Side-chain replacements in a minibinder for a chalcone isomerase domain-containing protein

The target is a chalcone isomerase domain-containing protein from Alphaproteobacteria.

Target sequence: MVKFSLRVLTILILTFLGSNATAQTAMIEKFVPEAALVGEARFKVLLFPVYDASLYAPNGNYKKSGPLVLVLNYISDLKKDRIVSTTVKTFKRREMGSSSDIKNWRKIMGEHFSDVQKGDRIMIAFPDTQTVVFSTNGSDPTYVADERFSIAFRDLWLGENIRNKGFQNKLLGLK

Starting binder sequence: SAEETLKRLEALLEYFEENDDELFGDDDDEEKEKKKDEKVDALAEILLSLFIQAVAAGLVNEKTISRAINYLAMMFF

The two are predicted to dock like this:
Amino acid sequence: MVKFSLRVLTILILTFLGSNATAQTAMIEKFVPEAALVGEARFKVLLFPVYDASLYAPNGNYKKSGPLVLVLNYISDLKKDRIVSTTVKTFKRREMGSSSDIKNWRKIMGEHFSDVQKGDRIMIAFPDTQTVVFSTNGSDPTYVADERFSIAFRDLWLGENIRNKGFQNKLLGLK
Amino acid sequence: SAEETLKRLEALLEYFEENDDELFGDDDDEEKEKKKDEKVDALAEILLSLFIQAVAAGLVNEKTISRAINYLAMMFF
């Protein structure tokens, strides 16, 4: 049975190519079993796009404490120090941790964030409630083992105190 | 004037960029932290107002938009 119809060969080629298409797709599957898209949303400042976000969860079914991956495709250039500083401000404004927590989280973000340019793709994986995994443009992942940070960091996009509810609804696959 | 608005916008962006540690740095004094947060909030509101005006006047380029986004994103997230 070494010969295939053209139709069967086409299906096998597409399946094979899809399986090997990107290192990032394989990396998402590593951290979220049976990963499928939950939703996508564009984050904007006024009318100016900053990034496109895609949320992945097992079978595309988001659960609050379940494993998930967030992929950010940047449209704008942002400096690491600006991202860290504004994220710290957000943690404070939303009262997401103590002063001691936020000081620790600034350190974590300073160690794991990088400058982003238009076209950069950032993977943020939450394989459980105690771990955050970072990868920029398919690079080798870096890991944070910190439950309080993991909860707070995912809540930046998925928590109840987000200002941009429309963005969050789209990210969650809601309307 | 529209050109004065752009000059004020760029001056405020430079202020944020040159004073990042003072505006966003850690401080063990809770009173100082609160004052910095209130100052950043007030400056961010001014930055937003100037940015809206400059955008409406057609005076901003892509680089200025990118700089402003770095400080305004927290207001929309």

All structures here are predicted, and every verdict on binding is computed from their interfaces rather than measured.

1. What do N70Q and F76Y, both in helix 3, do to the starting binder? Prediction: The result is expected to be a stronger binder, and becomes the working design. Binder Tyr76 keeps the old ring's contacts with target Phe43 and Val45 and adds hydrogen bonds to the target backbone at Leu46 and Asn164. Binder Gln70, like the shorter asparagine, lies against target Leu78 and Arg82 and bonds to the backbone of Lys79, but loses the bond to Asp77. Adding polar contacts while keeping an aromatic ring may help, though neither replacement can be credited alone.

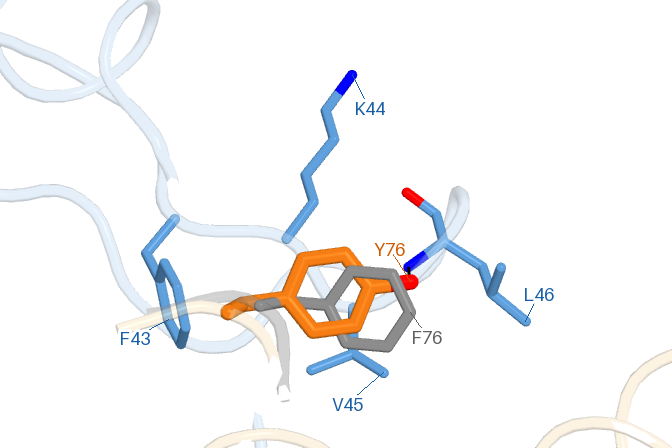
F76Y beside target Phe43, Val45 and Leu46, with the old side chain gray, the new one orange and target residues blue. Throughout, dashed lines are the polar contacts of just the one model drawn; the description keeps to bonds found in a majority of the models.

2. How does the working design respond to E33K in helix 2, with M74E and Y76W in helix 3? Prediction: Together they are predicted to be very damaging, and are dropped. Reversing the charge at binder position 33 removes a salt bridge to target Lys92. Binder Glu74 pairs with target Arg93 but gives up methionine's packing against Thr86 and Lys89. The bulkier Trp76 reaches target Val50, Leu78 and Thr86, yet lacks tyrosine's bonds to Leu46 and Asn164. Any of these losses could outweigh the gains.

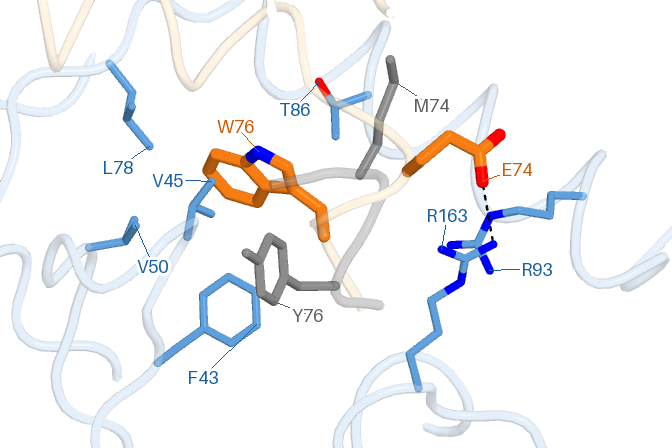
Y76W and M74E, with target residues including Phe43, Val50, Thr86 and Arg93.

3. What follows from F24V in helix 1, plus D37E and I52Y in helix 2? Prediction: By the model, this variant is far less likely to bind. Binder Val24 still touches target Ser85 and picks up Val88, but leaves Lys89. Binder Glu37 rests against target Lys92, without aspartate's salt bridge and backbone hydrogen bond to Lys89. Tyrosine at 52 meets target Leu46 as isoleucine did. Lost contact around Lys89 is a plausible cause, and none of the replacements is kept.

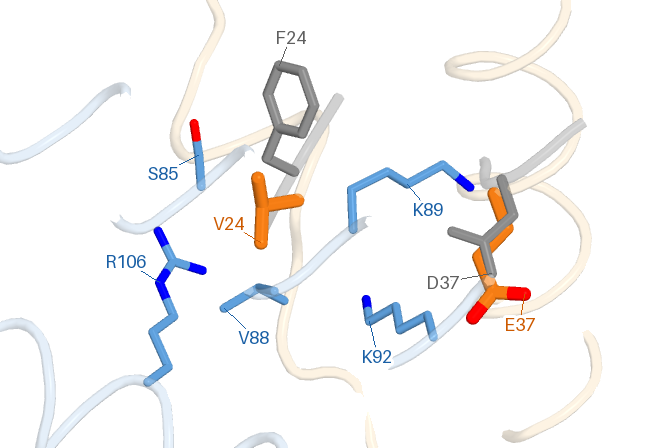
F24V and D37E near target Ser85, Val88, Lys89, Lys92 and Arg106.

4. Does S66G, in helix 3, make a difference? Prediction: It is predicted to be harmless but no improvement, so serine stays. Binder Ser66 hydrogen-bonds to the backbone of target Asp77, whereas glycine makes no lasting contact. That bond seems to contribute little, as often happens when water can substitute for a polar partner.

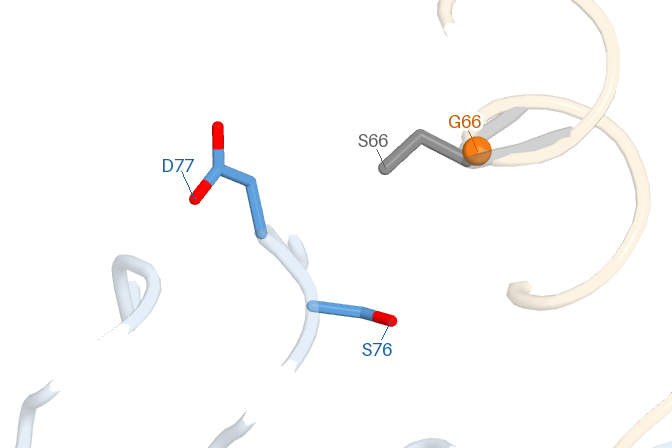
S66G next to target Ser76 and Asp77.

5. Suppose F24D in helix 1 and Q70H in helix 3 accompany F77D at the binder's C-terminus. What happens? Prediction: A much weaker binder is expected, and the working design stands. The model cannot place this variant reliably, so its contacts are unknown. Previously, binder Phe24 lay against target Ser85 and Lys89, Gln70 against target Leu78 and Arg82, and Phe77 among target Phe43, Leu156 and Trp157. Burying a carboxylate in that last, hydrophobic site should be costly, although the other replacements may share the blame.

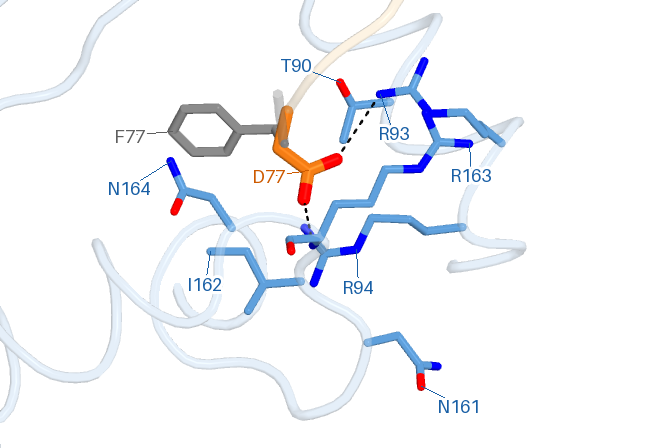
F77D, with target residues including Thr90, Arg93, Arg94 and Arg163.

6. What is the effect of pairing F24M in helix 1 with I65E in helix 3? Prediction: The pair is predicted to be very harmful and is discarded. Binder Met24 preserves phenylalanine's contacts, and Glu65 still touches target Phe48. A charged group is a poor substitute for isoleucine against a nonpolar ring, which may explain part of the decline. Elsewhere, hydrogen bonds disappear from binder Asp20 to target Ser85 and from binder Tyr76 to target Leu46 and Asn164.

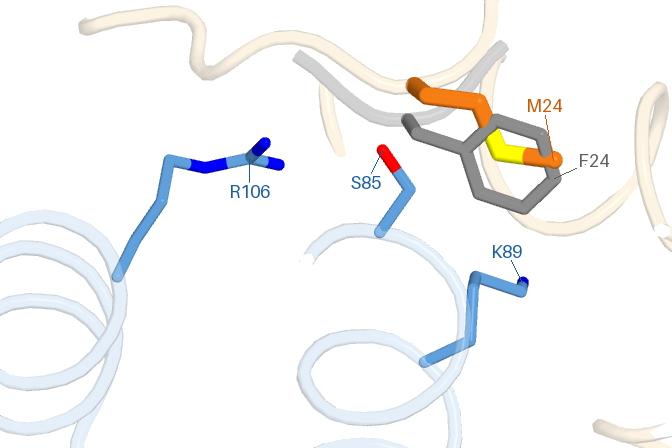
F24M beside target Ser85, Lys89 and Arg106.

7. How do F24Y in helix 1 and A54I in helix 2 fare together? Prediction: They are expected to give a weaker binder, so neither is carried forward. Binder Tyr24 has the same target partners as phenylalanine, namely Ser85, Lys89 and Arg106, while position 54 has no regular partner before or after. These local contacts do not explain the result. Indirect shifts may matter, since binder Met74 leaves target Thr86 and binder Tyr76 again loses its bonds to the target backbone.

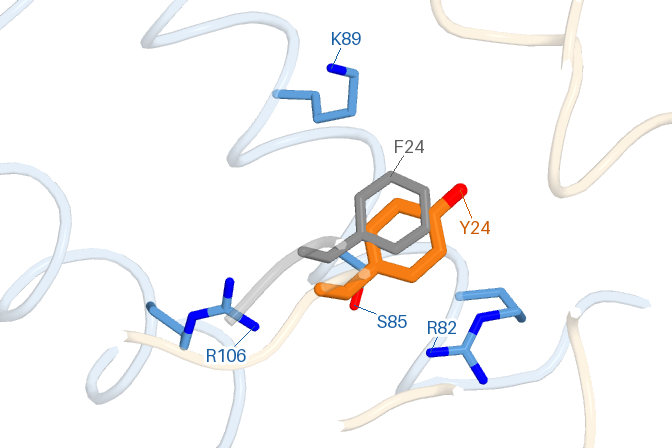
F24Y among target Arg82, Ser85, Lys89 and Arg106.

8. What comes of moving a side-chain branch with I65L, in helix 3? Prediction: The variant is about as likely to bind as the working design, by the model, and isoleucine stays. Both isomers lie against target Phe48 and presumably offer it similar nonpolar surface. Binder Tyr76 loses its bonds to target Leu46 and Asn164 here too, at no evident cost, which makes that loss a doubtful explanation for the earlier declines.

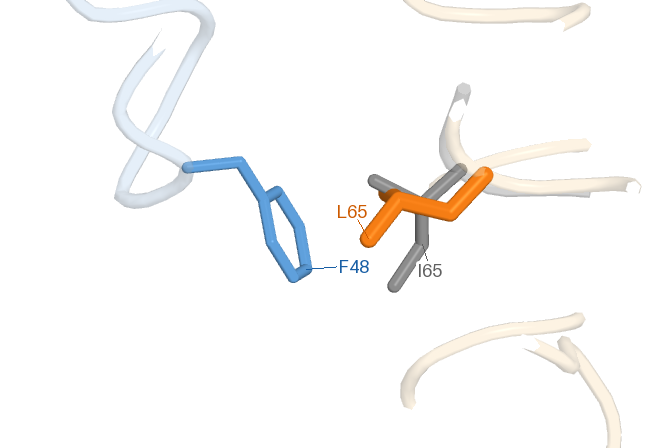
I65L against target Phe48.

9. What if leucine goes into both helix 3 and the C-terminus, as I69L and F77L? Prediction: This combination is predicted to be harmful and is set aside. Binder Leu69 retains contact with target Val45 and adds Phe48. Binder Leu77 still meets target Phe43 and gains Ile162, but no longer reaches Leu156 or Trp157. The smaller side chain probably fills this hydrophobic pocket less well than a ring, though its effect cannot be separated from that of I69L.

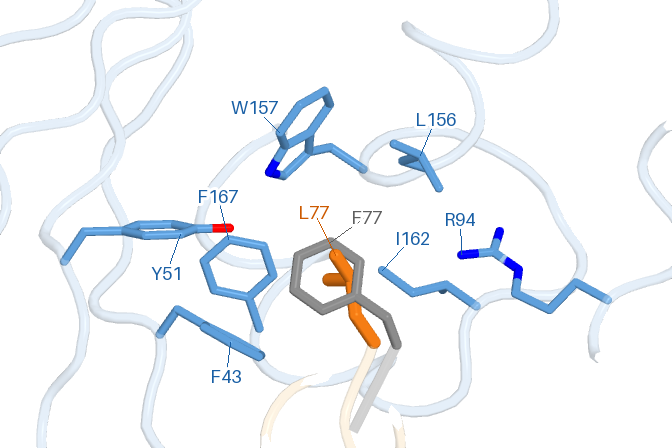
F77L, with target residues including Phe43, Leu156, Trp157 and Ile162.

10. How does D26W, in the loop after helix 1, work out alongside I65T and M74F in helix 3? Prediction: The set is predicted to be advantageous, and all three enter the working design. Binder Asp26 formed salt bridges with target Lys92 and Arg106 and touched Lys103. Tryptophan instead spreads across all of these, plus Ser99 and Ile102. Lysine and arginine have long hydrocarbon stems, so even a positive patch can suit a broad ring. Binder Thr65 keeps contact with target Phe48, and binder Phe74 stays with target Lys89 and Arg93 while leaving Thr86. Tryptophan looks the likeliest contributor, but this trial does not isolate it.

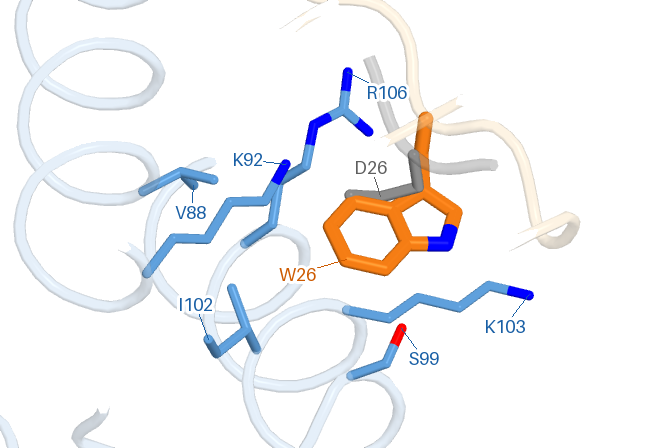
D26W beside target Lys92, Ser99, Ile102, Lys103 and Arg106.

11. What does exchanging a ring for a flexible chain, F51M, do in helix 2? Prediction: The replacement is predicted to be tolerated, with no gain, and is not adopted. Binder Phe51 touches target Leu46 and Phe48, while methionine touches only Phe48. Binder Leu48 and Ile52 still cover target Leu46, which may make the missing contact dispensable.

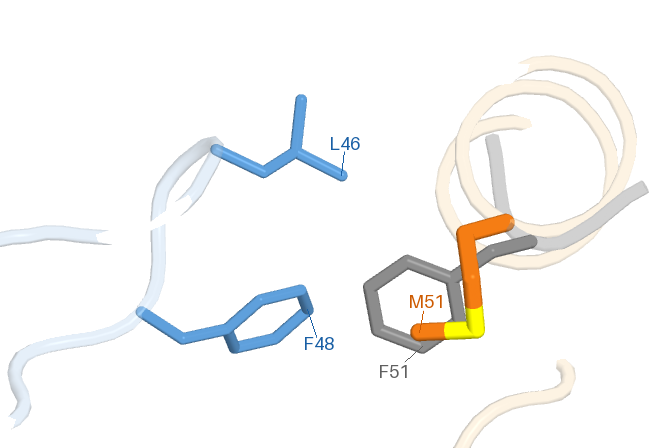
F51M near target Leu46 and Phe48.

12. What happens when W26D alone returns the loop residue to aspartate? Prediction: By the model, binding becomes less likely, so tryptophan remains. Binder Asp26 recovers a salt bridge to target Arg106 and still touches Lys103, but the contacts with Lys92, Ser99 and Ile102 vanish. Binder Asp37 also loses its salt bridge to target Lys92. This single replacement isolates a predicted benefit of Trp26, and suggests that broad packing is worth more here than an exposed charge pair.

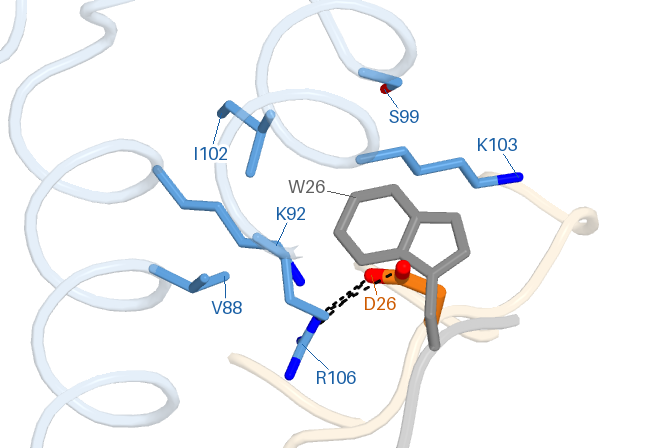
W26D, with target Lys92, Ser99, Ile102, Lys103 and Arg106.

13. Where do L48I in helix 2, I69A in helix 3 and the terminal F77L leave the design? Prediction: It is expected to be a far weaker binder, and the working design is unchanged. Binder Ile48 and Ala69 keep their respective target partners, Leu46 and Val45, although alanine offers much less surface and binder Ile52 loses touch with target Leu46. Binder Leu77 meets target Phe43, Leu156, Ile162 and Phe167, but again misses Trp157. Thinner hydrophobic packing at several sites may add up.

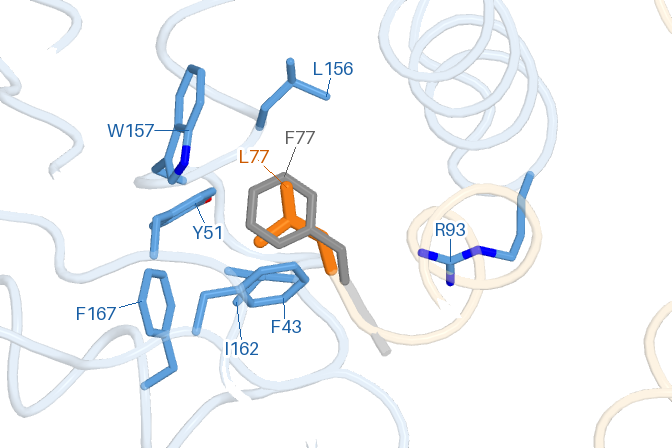
F77L among target Phe43, Leu156, Trp157, Ile162 and Phe167.

14. How does a larger side chain in helix 3, A73L, affect the design? Prediction: It is predicted to be helpful and joins the working design. Binder Ala73 only grazes target Phe43, Val45 and Thr86. Leucine extends to target Val50 and Leu78 and settles against Thr86, apparently filling a mostly nonpolar space that alanine left open. Nearby, binder Gln70 gains a hydrogen bond to the backbone of target Asp77, and binder Ile69 reaches target Phe48. As the only replacement, A73L earns the credit.

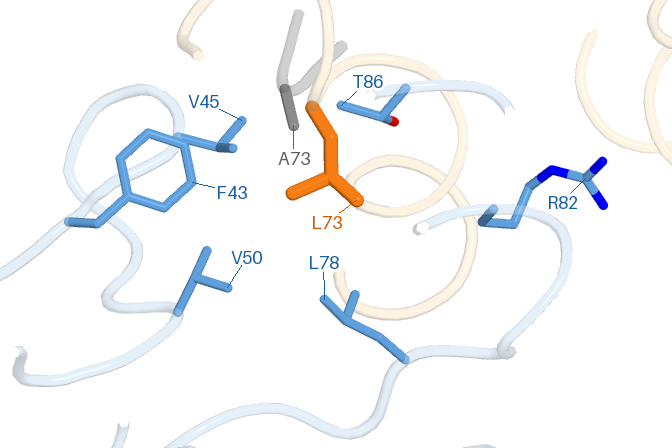
A73L, with target residues including Val50, Leu78 and Thr86.

15. What results from Y76P, at the end of helix 3? Prediction: Proline is predicted to be damaging, and tyrosine is retained. Binder Tyr76 lies across target Phe43, Val45 and Leu46, whereas proline merely brushes Arg163. Backbone hydrogen bonds also disappear, from binder Phe74 to target Arg93 and Arg163 and from binder Met75 to target Arg163. Proline has no amide hydrogen and restricts the backbone, so it may distort the last helical turn as well as removing the aromatic surface.

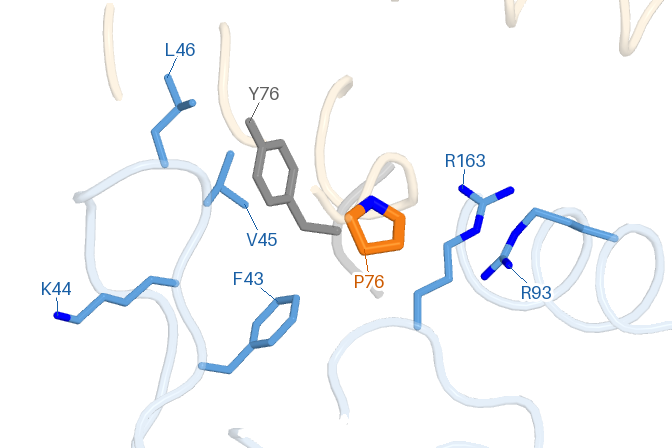
Y76P near target Phe43, Val45, Leu46, Arg93 and Arg163.

16. Does removing a charge from helix 2 with D41M matter? Prediction: Neither a stronger nor a weaker binder is expected, so aspartate stays. Binder Asp41 forms a salt bridge with target Lys89, while methionine finds no consistent partner. That lysine keeps its salt bridge to binder Asp37 and gains contact with binder Phe24, which may cushion the loss.

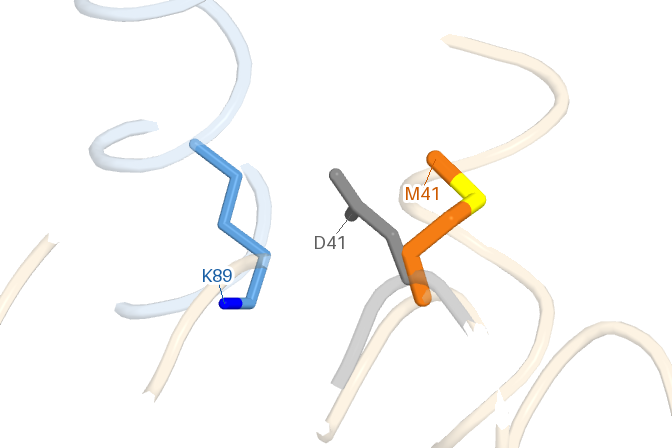
D41M beside target Lys89.

The best design overall is the working design from trial 14, carrying D26W, I65T, N70Q, A73L, M74F and F76Y. It is expected to be a much stronger binder than the starting design, and its interface is modelled with confidence.

Final binder sequence: SAEETLKRLEALLEYFEENDDELFGWDDDEEKEKKKDEKVDALAEILLSLFIQAVAAGLVNEKTTSRAIQYLLFMYF

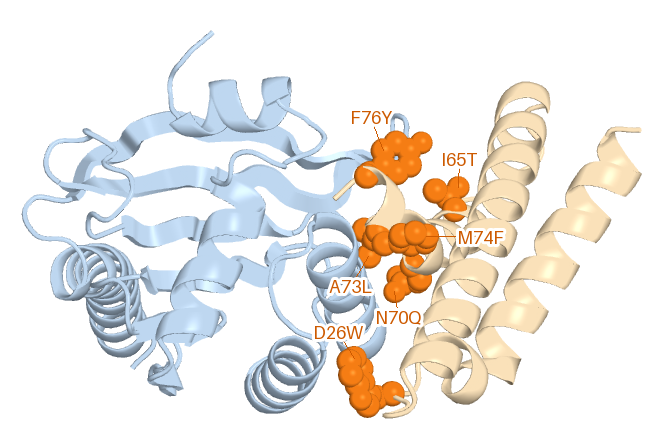
The whole final complex, with the target pale blue, the binder pale orange and side chains that differ from the start as orange spheres.

Against this target, the predictions favor a well-filled hydrophobic interface along the binder's helix 3 and C-terminus. Leucine suits position 73, facing target Val50, Leu78 and Thr86. Tyrosine suits position 76, over target Phe43, Val45 and Leu46, where proline is harmful and tryptophan appears only in a losing combination. Phenylalanine seems best at 77, beside target Phe43, Leu156 and Trp157: every variant with leucine or aspartate there fares worse, though each carries other replacements.

On the target's lysine- and arginine-rich helices, the predictions favor tryptophan over aspartate at binder position 26. Combined replacements give less direct support for keeping binder Phe24, Gln70 and a large nonpolar residue at 74, along with the acidic Glu33 and Asp37 opposite target Lys92 and Lys89. They also caution against an acid at binder position 65, 74 or 77, and against shrinking Ile69 to alanine. There is more freedom elsewhere on the binder, where methionine at 41 or 51, leucine at 65 and glycine at 66 are each predicted to be tolerated.